The target is a 2-iminobutanoate/2-iminopropanoate deaminase from Alphaproteobacteria: MVKLHTPNSIAAPASRYSHGAEAGPNARWLHISGQVGTNPDGSIADGIEAQIHRVWQNTLAVLEEAGMGVTDIVKVNTLLMDRAHLAMMREIRDSYLGDHPAASTLFVVAGLAHPDWLIEMETIAATEA

The starting design is a 63-residue minibinder: NEFDKLSRKEKKKVLTPIYVATYDAIVAGLRELKKNPGDEENKKRIAILREMKEEVSEALLAI

Predicted starting complex, target first:
Amino acid sequence: MVKLHTPNSIAAPASRYSHGAEAGPNARWLHISGQVGTNPDGSIADGIEAQIHRVWQNTLAVLEEAGMGVTDIVKVNTLLMDRAHLAMMREIRDSYLGDHPAASTLFVVAGLAHPDWLIEMETIAATEA
Amino acid sequence: NEFDKLSRKEKKKVLTPIYVATYDAIVAGLRELKKNPGDEENKKRIAILREMKEEVSEALLAI
């Protein structure tokens, strides 16, 4: 089980995430390649909201194949094209993570590999072997 | 129906938890199937949950 750490000696997180997420001593690790808002047919979901939902659903599909749940997520790294999308990203993230505020890093980036990609998200997960 | 009266944002607030709950049930079922691989009732339940998850996904993304 991933153990979450938020020491009182440093500033509280600015949104729903933990300052640390710790895998167990015999963890089976999964590194998930950055997911983008592409539909199963390869088309790009229309607009930021649909792309964020698709990113999460794509991420959960990889977790499912590895036999992992949302509470096995250790960390998400989120790359956004536009700072204006931050609040929506956080709201949707929190709806997928529920009571599991994993570790989180967010970047507002100059570009992603495709001009119509608005978000990319990399996820690291771990569960007991 | 009551769902159709909801705003787009409200509809997504209803559907996302259902998607996550369906996903969690699939993962729990797969873990149980690993322990009991011949459980045909569990295999049928997982298949139904996967169909439901796809339907919820389509609804979520269409809004």

The site is a mostly helical surface of the target, running from Glu49 to Asp72 and taking in Glu91, Ser95, Tyr96 and the strand residue Thr127. All structures and binding outcomes here come from computer models of the complex, not from measurements. Each variant is compared with the reference, the best design so far. At first that is the starting design, which the model cannot place reliably on the target.

Q: What does Ser57Asn do in the binder's second helix?

A: Predicted affinity is lower. Neither serine nor the larger asparagine gives a dependable pose, so there are no contacts to explain the drop.

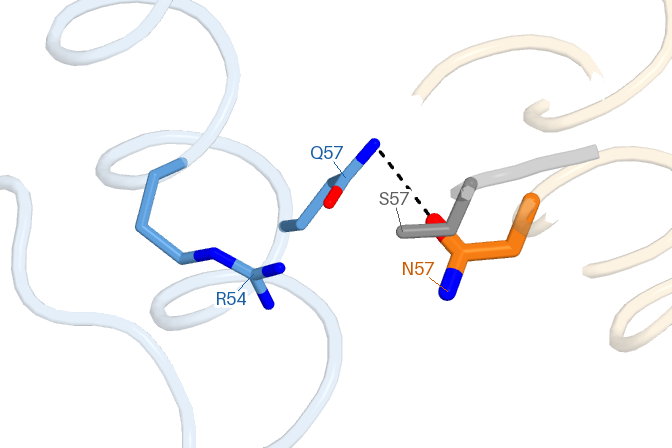
Ser57Asn near target Arg54 and Gln57, with the old side chain in gray, the new one in orange and target residues in blue. Only one of the repeated predictions is pictured each time, with dashes for its possible hydrogen bonds; a bond that most other predictions lack is treated as absent in the text.

Q: What about Tyr23Lys and Val27Pro in the first helix?

A: The pair is predicted to bind worse. The pose remains uncertain. Proline tends to disrupt helices and lysine replaces a ring with a flexible, charged chain, so either could be responsible.

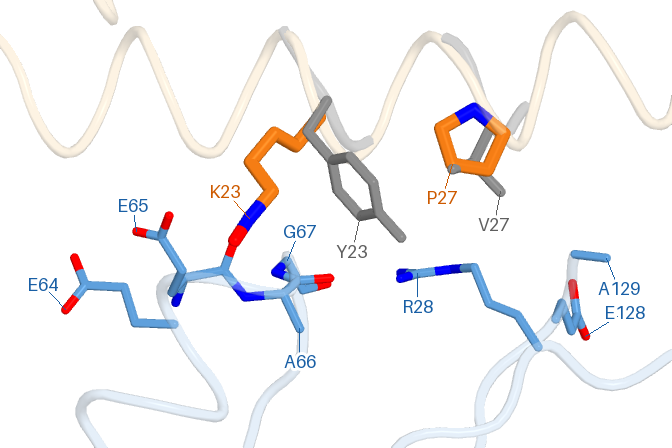
Tyr23Lys and Val27Pro, with the old binder overlaid on the new pose, near target Arg28, Glu64 to Gly67, Glu128 and Ala129.

Q: How does Val27Ser fare alone?

A: The predicted effect is negative. Serine offers less nonpolar surface than valine, but without a settled pose that explanation is a guess.

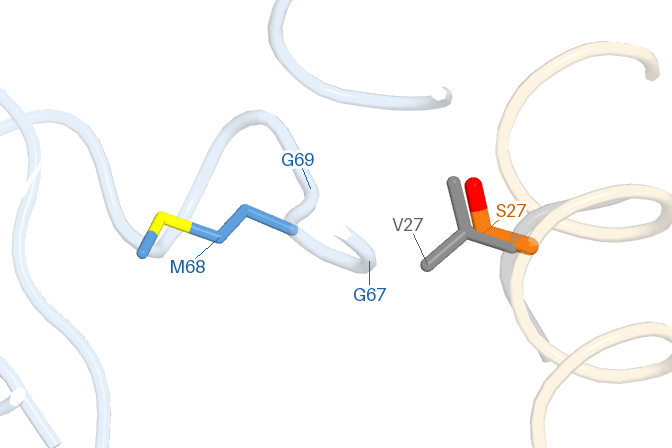
Val27Ser beside target Gly67, Met68 and Gly69.

Q: What happens with Ser57Val?

A: Predicted affinity decreases. The binder's placement is still unresolved, and the starting design remains the reference.

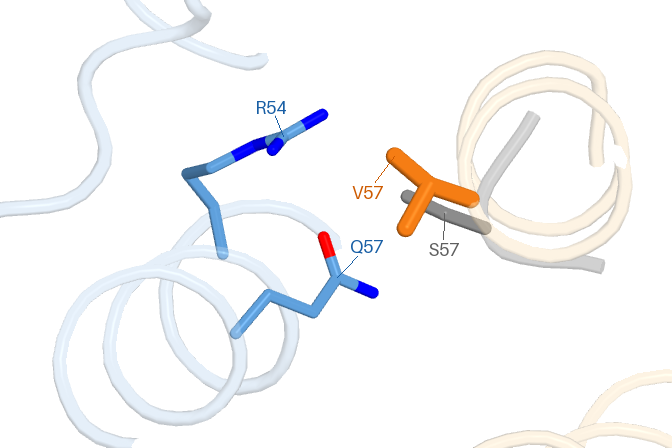
Ser57Val near target Arg54 and Gln57.

Q: What does Leu61Phe do near the end of the second helix?

A: Predicted affinity is much higher. A well-defined complex emerges, with the new ring lying against target Ala50, His53, Arg54 and Gln57. These span two turns of a helix, and a broad, flat ring plausibly covers them better than leucine can, anchoring the binder. This variant becomes the reference.

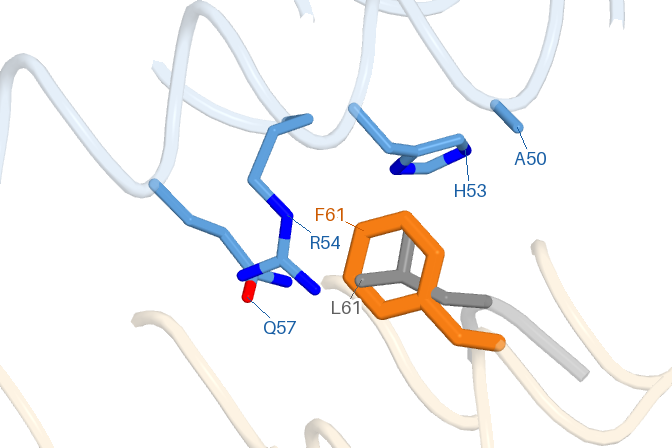
Leu61Phe with target Ala50, His53, Arg54 and Gln57.

Q: How do Tyr23Phe and Asp24Gln perform together?

A: This variant is more likely to bind, by the model. Binder Tyr23 rests against target Leu60, Glu64, Gly69 and Val70 and hydrogen-bonds to the backbone of Met68. Phenylalanine gives up that bond, keeps the packing and adds Leu63, which suits a largely nonpolar patch.

Next door, Asp24 only grazes target Val70, whereas the longer glutamine packs against it and hydrogen-bonds to its backbone. Either mutation could account for the gain, and both are carried forward.

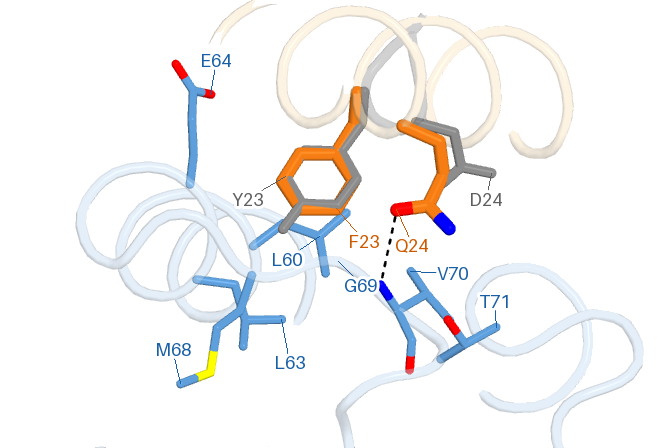
Tyr23Phe and Asp24Gln with target Leu60, Leu63, Glu64 and Met68 to Thr71.

Q: What comes of Glu54Gln in the second helix?

A: Predicted affinity is essentially unchanged. Neither side chain makes lasting contact with the target. Elsewhere, binder Arg31 gains a hydrogen bond to target Thr127, with no evident benefit. The reference stays.

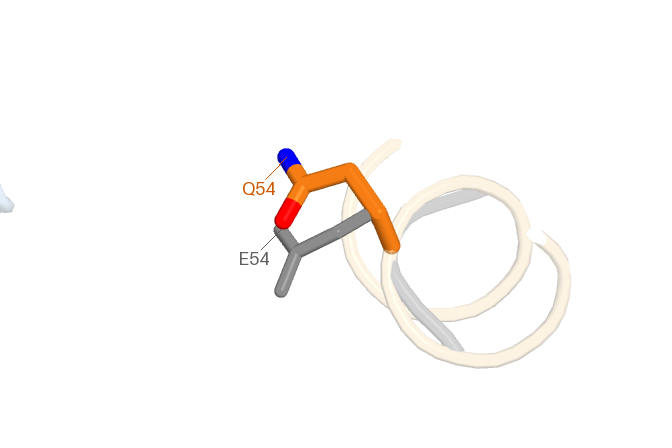
Glu54Gln, with no target residue close enough to draw.

Q: And Glu41Ala with Lys44Arg, earlier in that helix?

A: The predicted effect is neutral. Both positions stay clear of the target before and after, which probably explains the indifference. Neither mutation is kept.

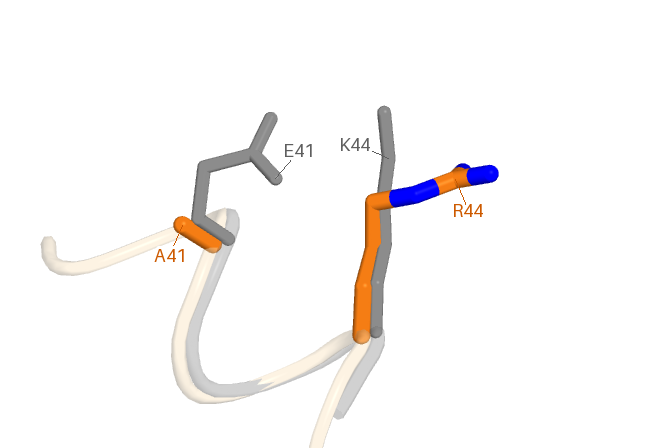
Glu41Ala and Lys44Arg, with no target residue in drawing range.

Q: What do Pro17Arg, Tyr19Phe and Ile26Val do in the first helix?

A: Predicted affinity increases, though the contacts hardly say why. Phe19 sits against target Gln57, Leu60 and Tyr96 just as tyrosine does, and Val26 touches Glu64 just as isoleucine does. Position 17 has no stable partner either way, while the bond from binder Arg31 to target Thr127 reappears.

Removing a proline may steady the helix, but these mutations are not tested separately. All three enter the reference.

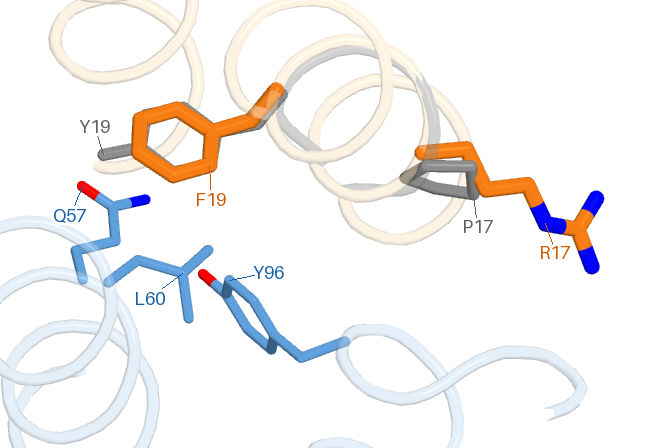
Tyr19Phe and Pro17Arg, shown with target Gln57, Leu60 and Tyr96.

Q: How does the design respond to Thr16Asn and Ser57Leu, one in each helix?

A: It is predicted to bind much worse. Binder Thr16 nestles against target Ser95 and Tyr96, while asparagine hydrogen-bonds to both and packs against His53 and Tyr96. Binder Ser57 hydrogen-bonds to target Gln57, which leucine can only lean on. The salt bridge from binder Lys12 to target Glu49 also disappears.

The lost polar contacts may outweigh the new ones, or the bulkier leucine may crowd the interface. The reference holds.

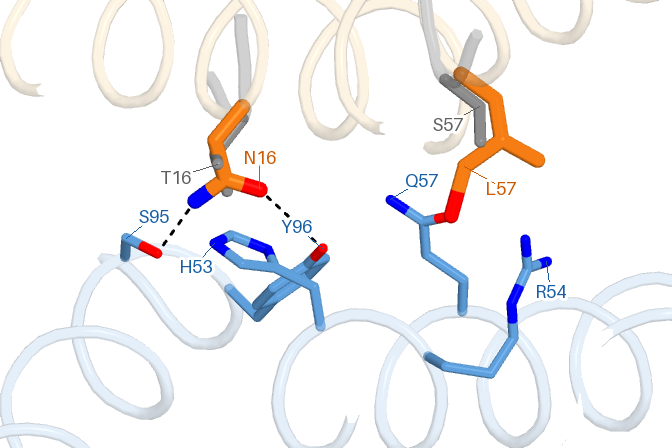
Thr16Asn and Ser57Leu with target His53, Arg54, Gln57, Ser95 and Tyr96.

Q: What if Thr16Asn is paired with Lys53Arg in the second helix?

A: Predicted affinity is lower. Asn16 makes the same new hydrogen bonds, and binder Arg53 preserves lysine's salt bridge to target Glu64. Binder Arg31 loses its bond to target Thr127.

Asn16 is a suspect because it appears in both losing pairs, though it is never isolated. Burying an amide means stripping away water, a cost its hydrogen bonds may not repay. The pair is dropped.

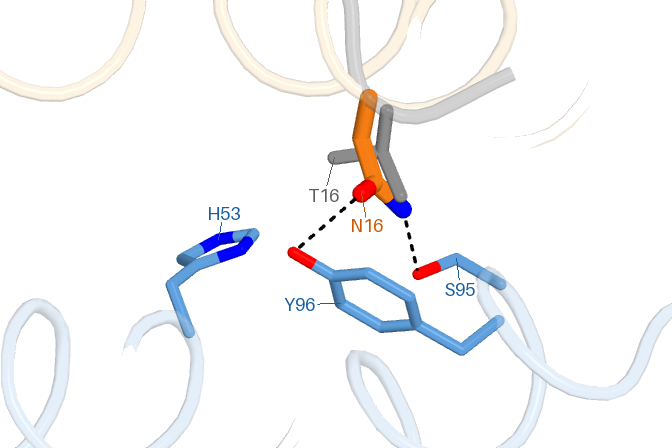
Thr16Asn with target His53, Ser95 and Tyr96.

Q: What is the effect of Phe19Gln with Phe61His?

A: The variant is far less likely to bind, by the model. Gln19 hydrogen-bonds to target Gln57 and Tyr96, but of phenylalanine's three packing partners it keeps only Gln57. His61 also hydrogen-bonds to Gln57 and still touches Ala50 and Arg54, but loses His53.

Hydrogen bonds seem a poor trade for nonpolar coverage here, although the loss cannot be divided between the two mutations. Both phenylalanines stay.

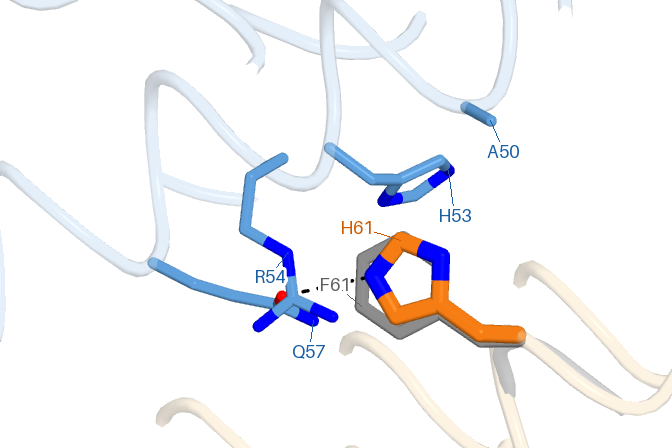
Phe61His with target Ala50, His53, Arg54 and Gln57.

Q: How do Lys9Val and Phe19Met fare in the first helix?

A: Predicted affinity decreases. Binder Lys9 forms a salt bridge with target Glu91, which the short, uncharged valine merely brushes. Met19 reaches the same three target residues as phenylalanine, but is more flexible. The missing charge pair, a looser fit or both could be the cause, and the reference is retained.

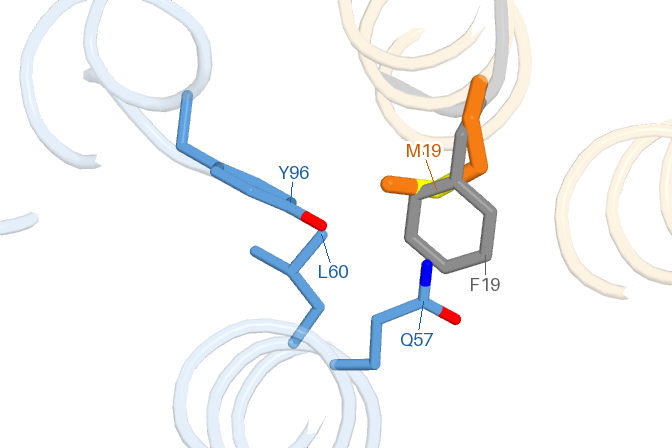
Phe19Met with target Gln57, Leu60 and Tyr96.

Q: What does Phe19Arg do by itself?

A: The predicted effect is strongly negative. Arginine keeps contact with target Gln57 but loses Leu60 and Tyr96. As a single mutation, this is the clearest evidence that position 19 matters, probably because it needs to cover those two hydrophobic side chains. It is not kept.

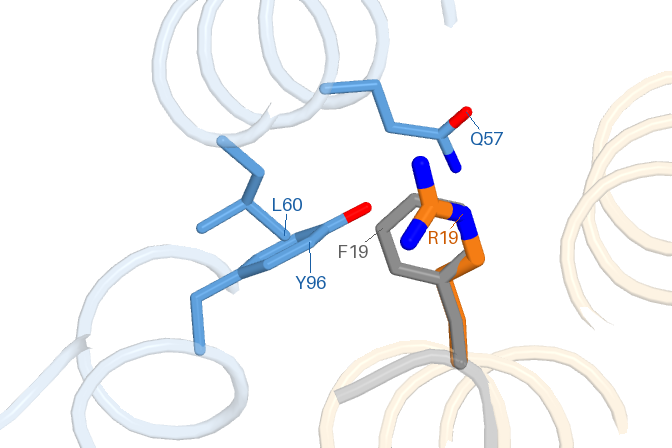
Phe19Arg with target Gln57, Leu60 and Tyr96.

Q: What about Ile18Ser with Phe19Tyr?

A: Predicted affinity is about the same. Position 18 has no steady target contact, and tyrosine meets the same three residues as phenylalanine, suggesting that either ring serves. Binder Lys12 stops packing against target Glu49 and binder Arg31 lets go of target Thr127, at no apparent cost. The reference is unchanged.

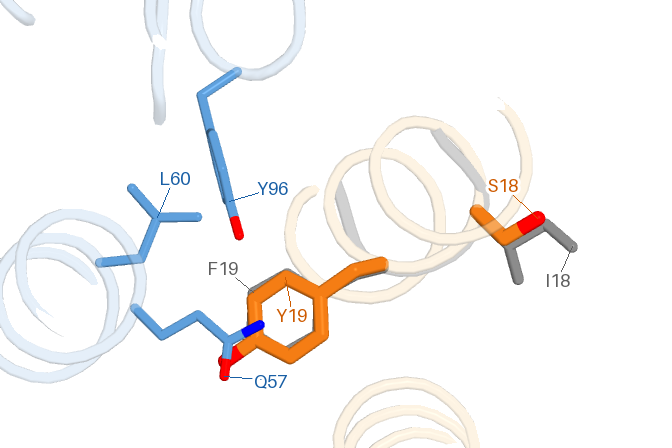
Phe19Tyr and Ile18Ser, shown with target Gln57, Leu60 and Tyr96.

Q: What follows from Thr22Leu in the first helix and Asn36Asp in the connecting loop?

A: Predicted affinity barely moves. Neither position engages the target consistently. Binder Arg17 now touches target Ser95 and hydrogen-bonds to its backbone, but that brings no clear advantage, and the mutations are left out.

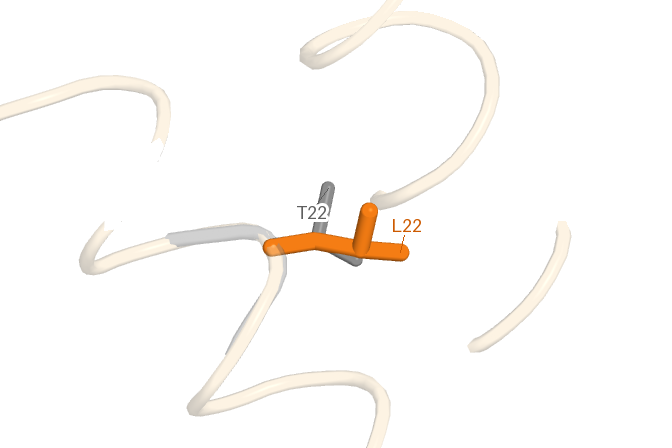
Thr22Leu, with no target residue near enough to draw.

The best design overall carries Pro17Arg, Tyr19Phe, Tyr23Phe, Asp24Gln, Ile26Val and Leu61Phe. It has a well-defined modeled interface and is predicted to bind far better than the start.

Its sequence is: NEFDKLSRKEKKKVLTRIFVATFQAVVAGLRELKKNPGDEENKKRIAILREMKEEVSEALFAI

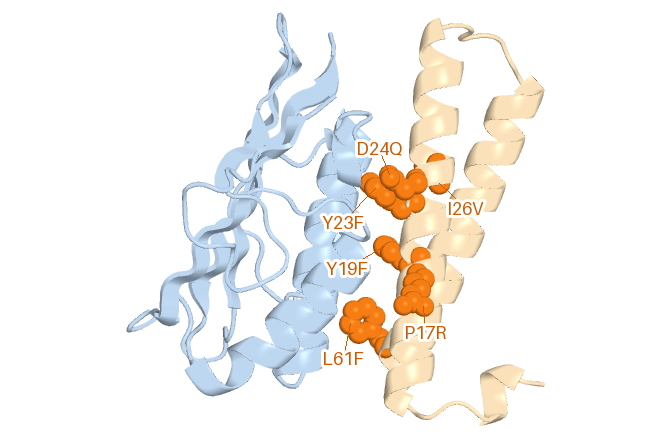
The final complex, with the target in pale blue, the binder in pale orange and side chains that differ from the start as orange spheres.

For this target, the predictions favor a binder built around three aromatic rings. Phe61 covers target Ala50, His53, Arg54 and Gln57 and brings the decisive gain. Phenylalanine or tyrosine at 19 covers target Gln57, Leu60 and Tyr96. Phe23 lies over target Leu60, Leu63 and Val70, with Gln24 beside it bonding to the Val70 backbone.

Around the rings, the favored design keeps small side chains: Thr16 against target Ser95 and Tyr96, Val27 against the Met68 and Gly69 loop, and Ser57 bonded to target Gln57. Positive charges meet the target's acids, with binder Arg8 and Lys12 at Glu49, Lys9 at Glu91, Arg31 at Asp72, and Arg50 and Lys53 at Glu64, though none of these is tested alone.

The predictions argue against replacing the rings with polar or charged side chains, enlarging Ser57, or adding hydrogen bonds at the expense of packing. Mutations at binder positions 18, 22, 36, 41, 44 and 54, which lack steady target contacts, offer little predicted gain.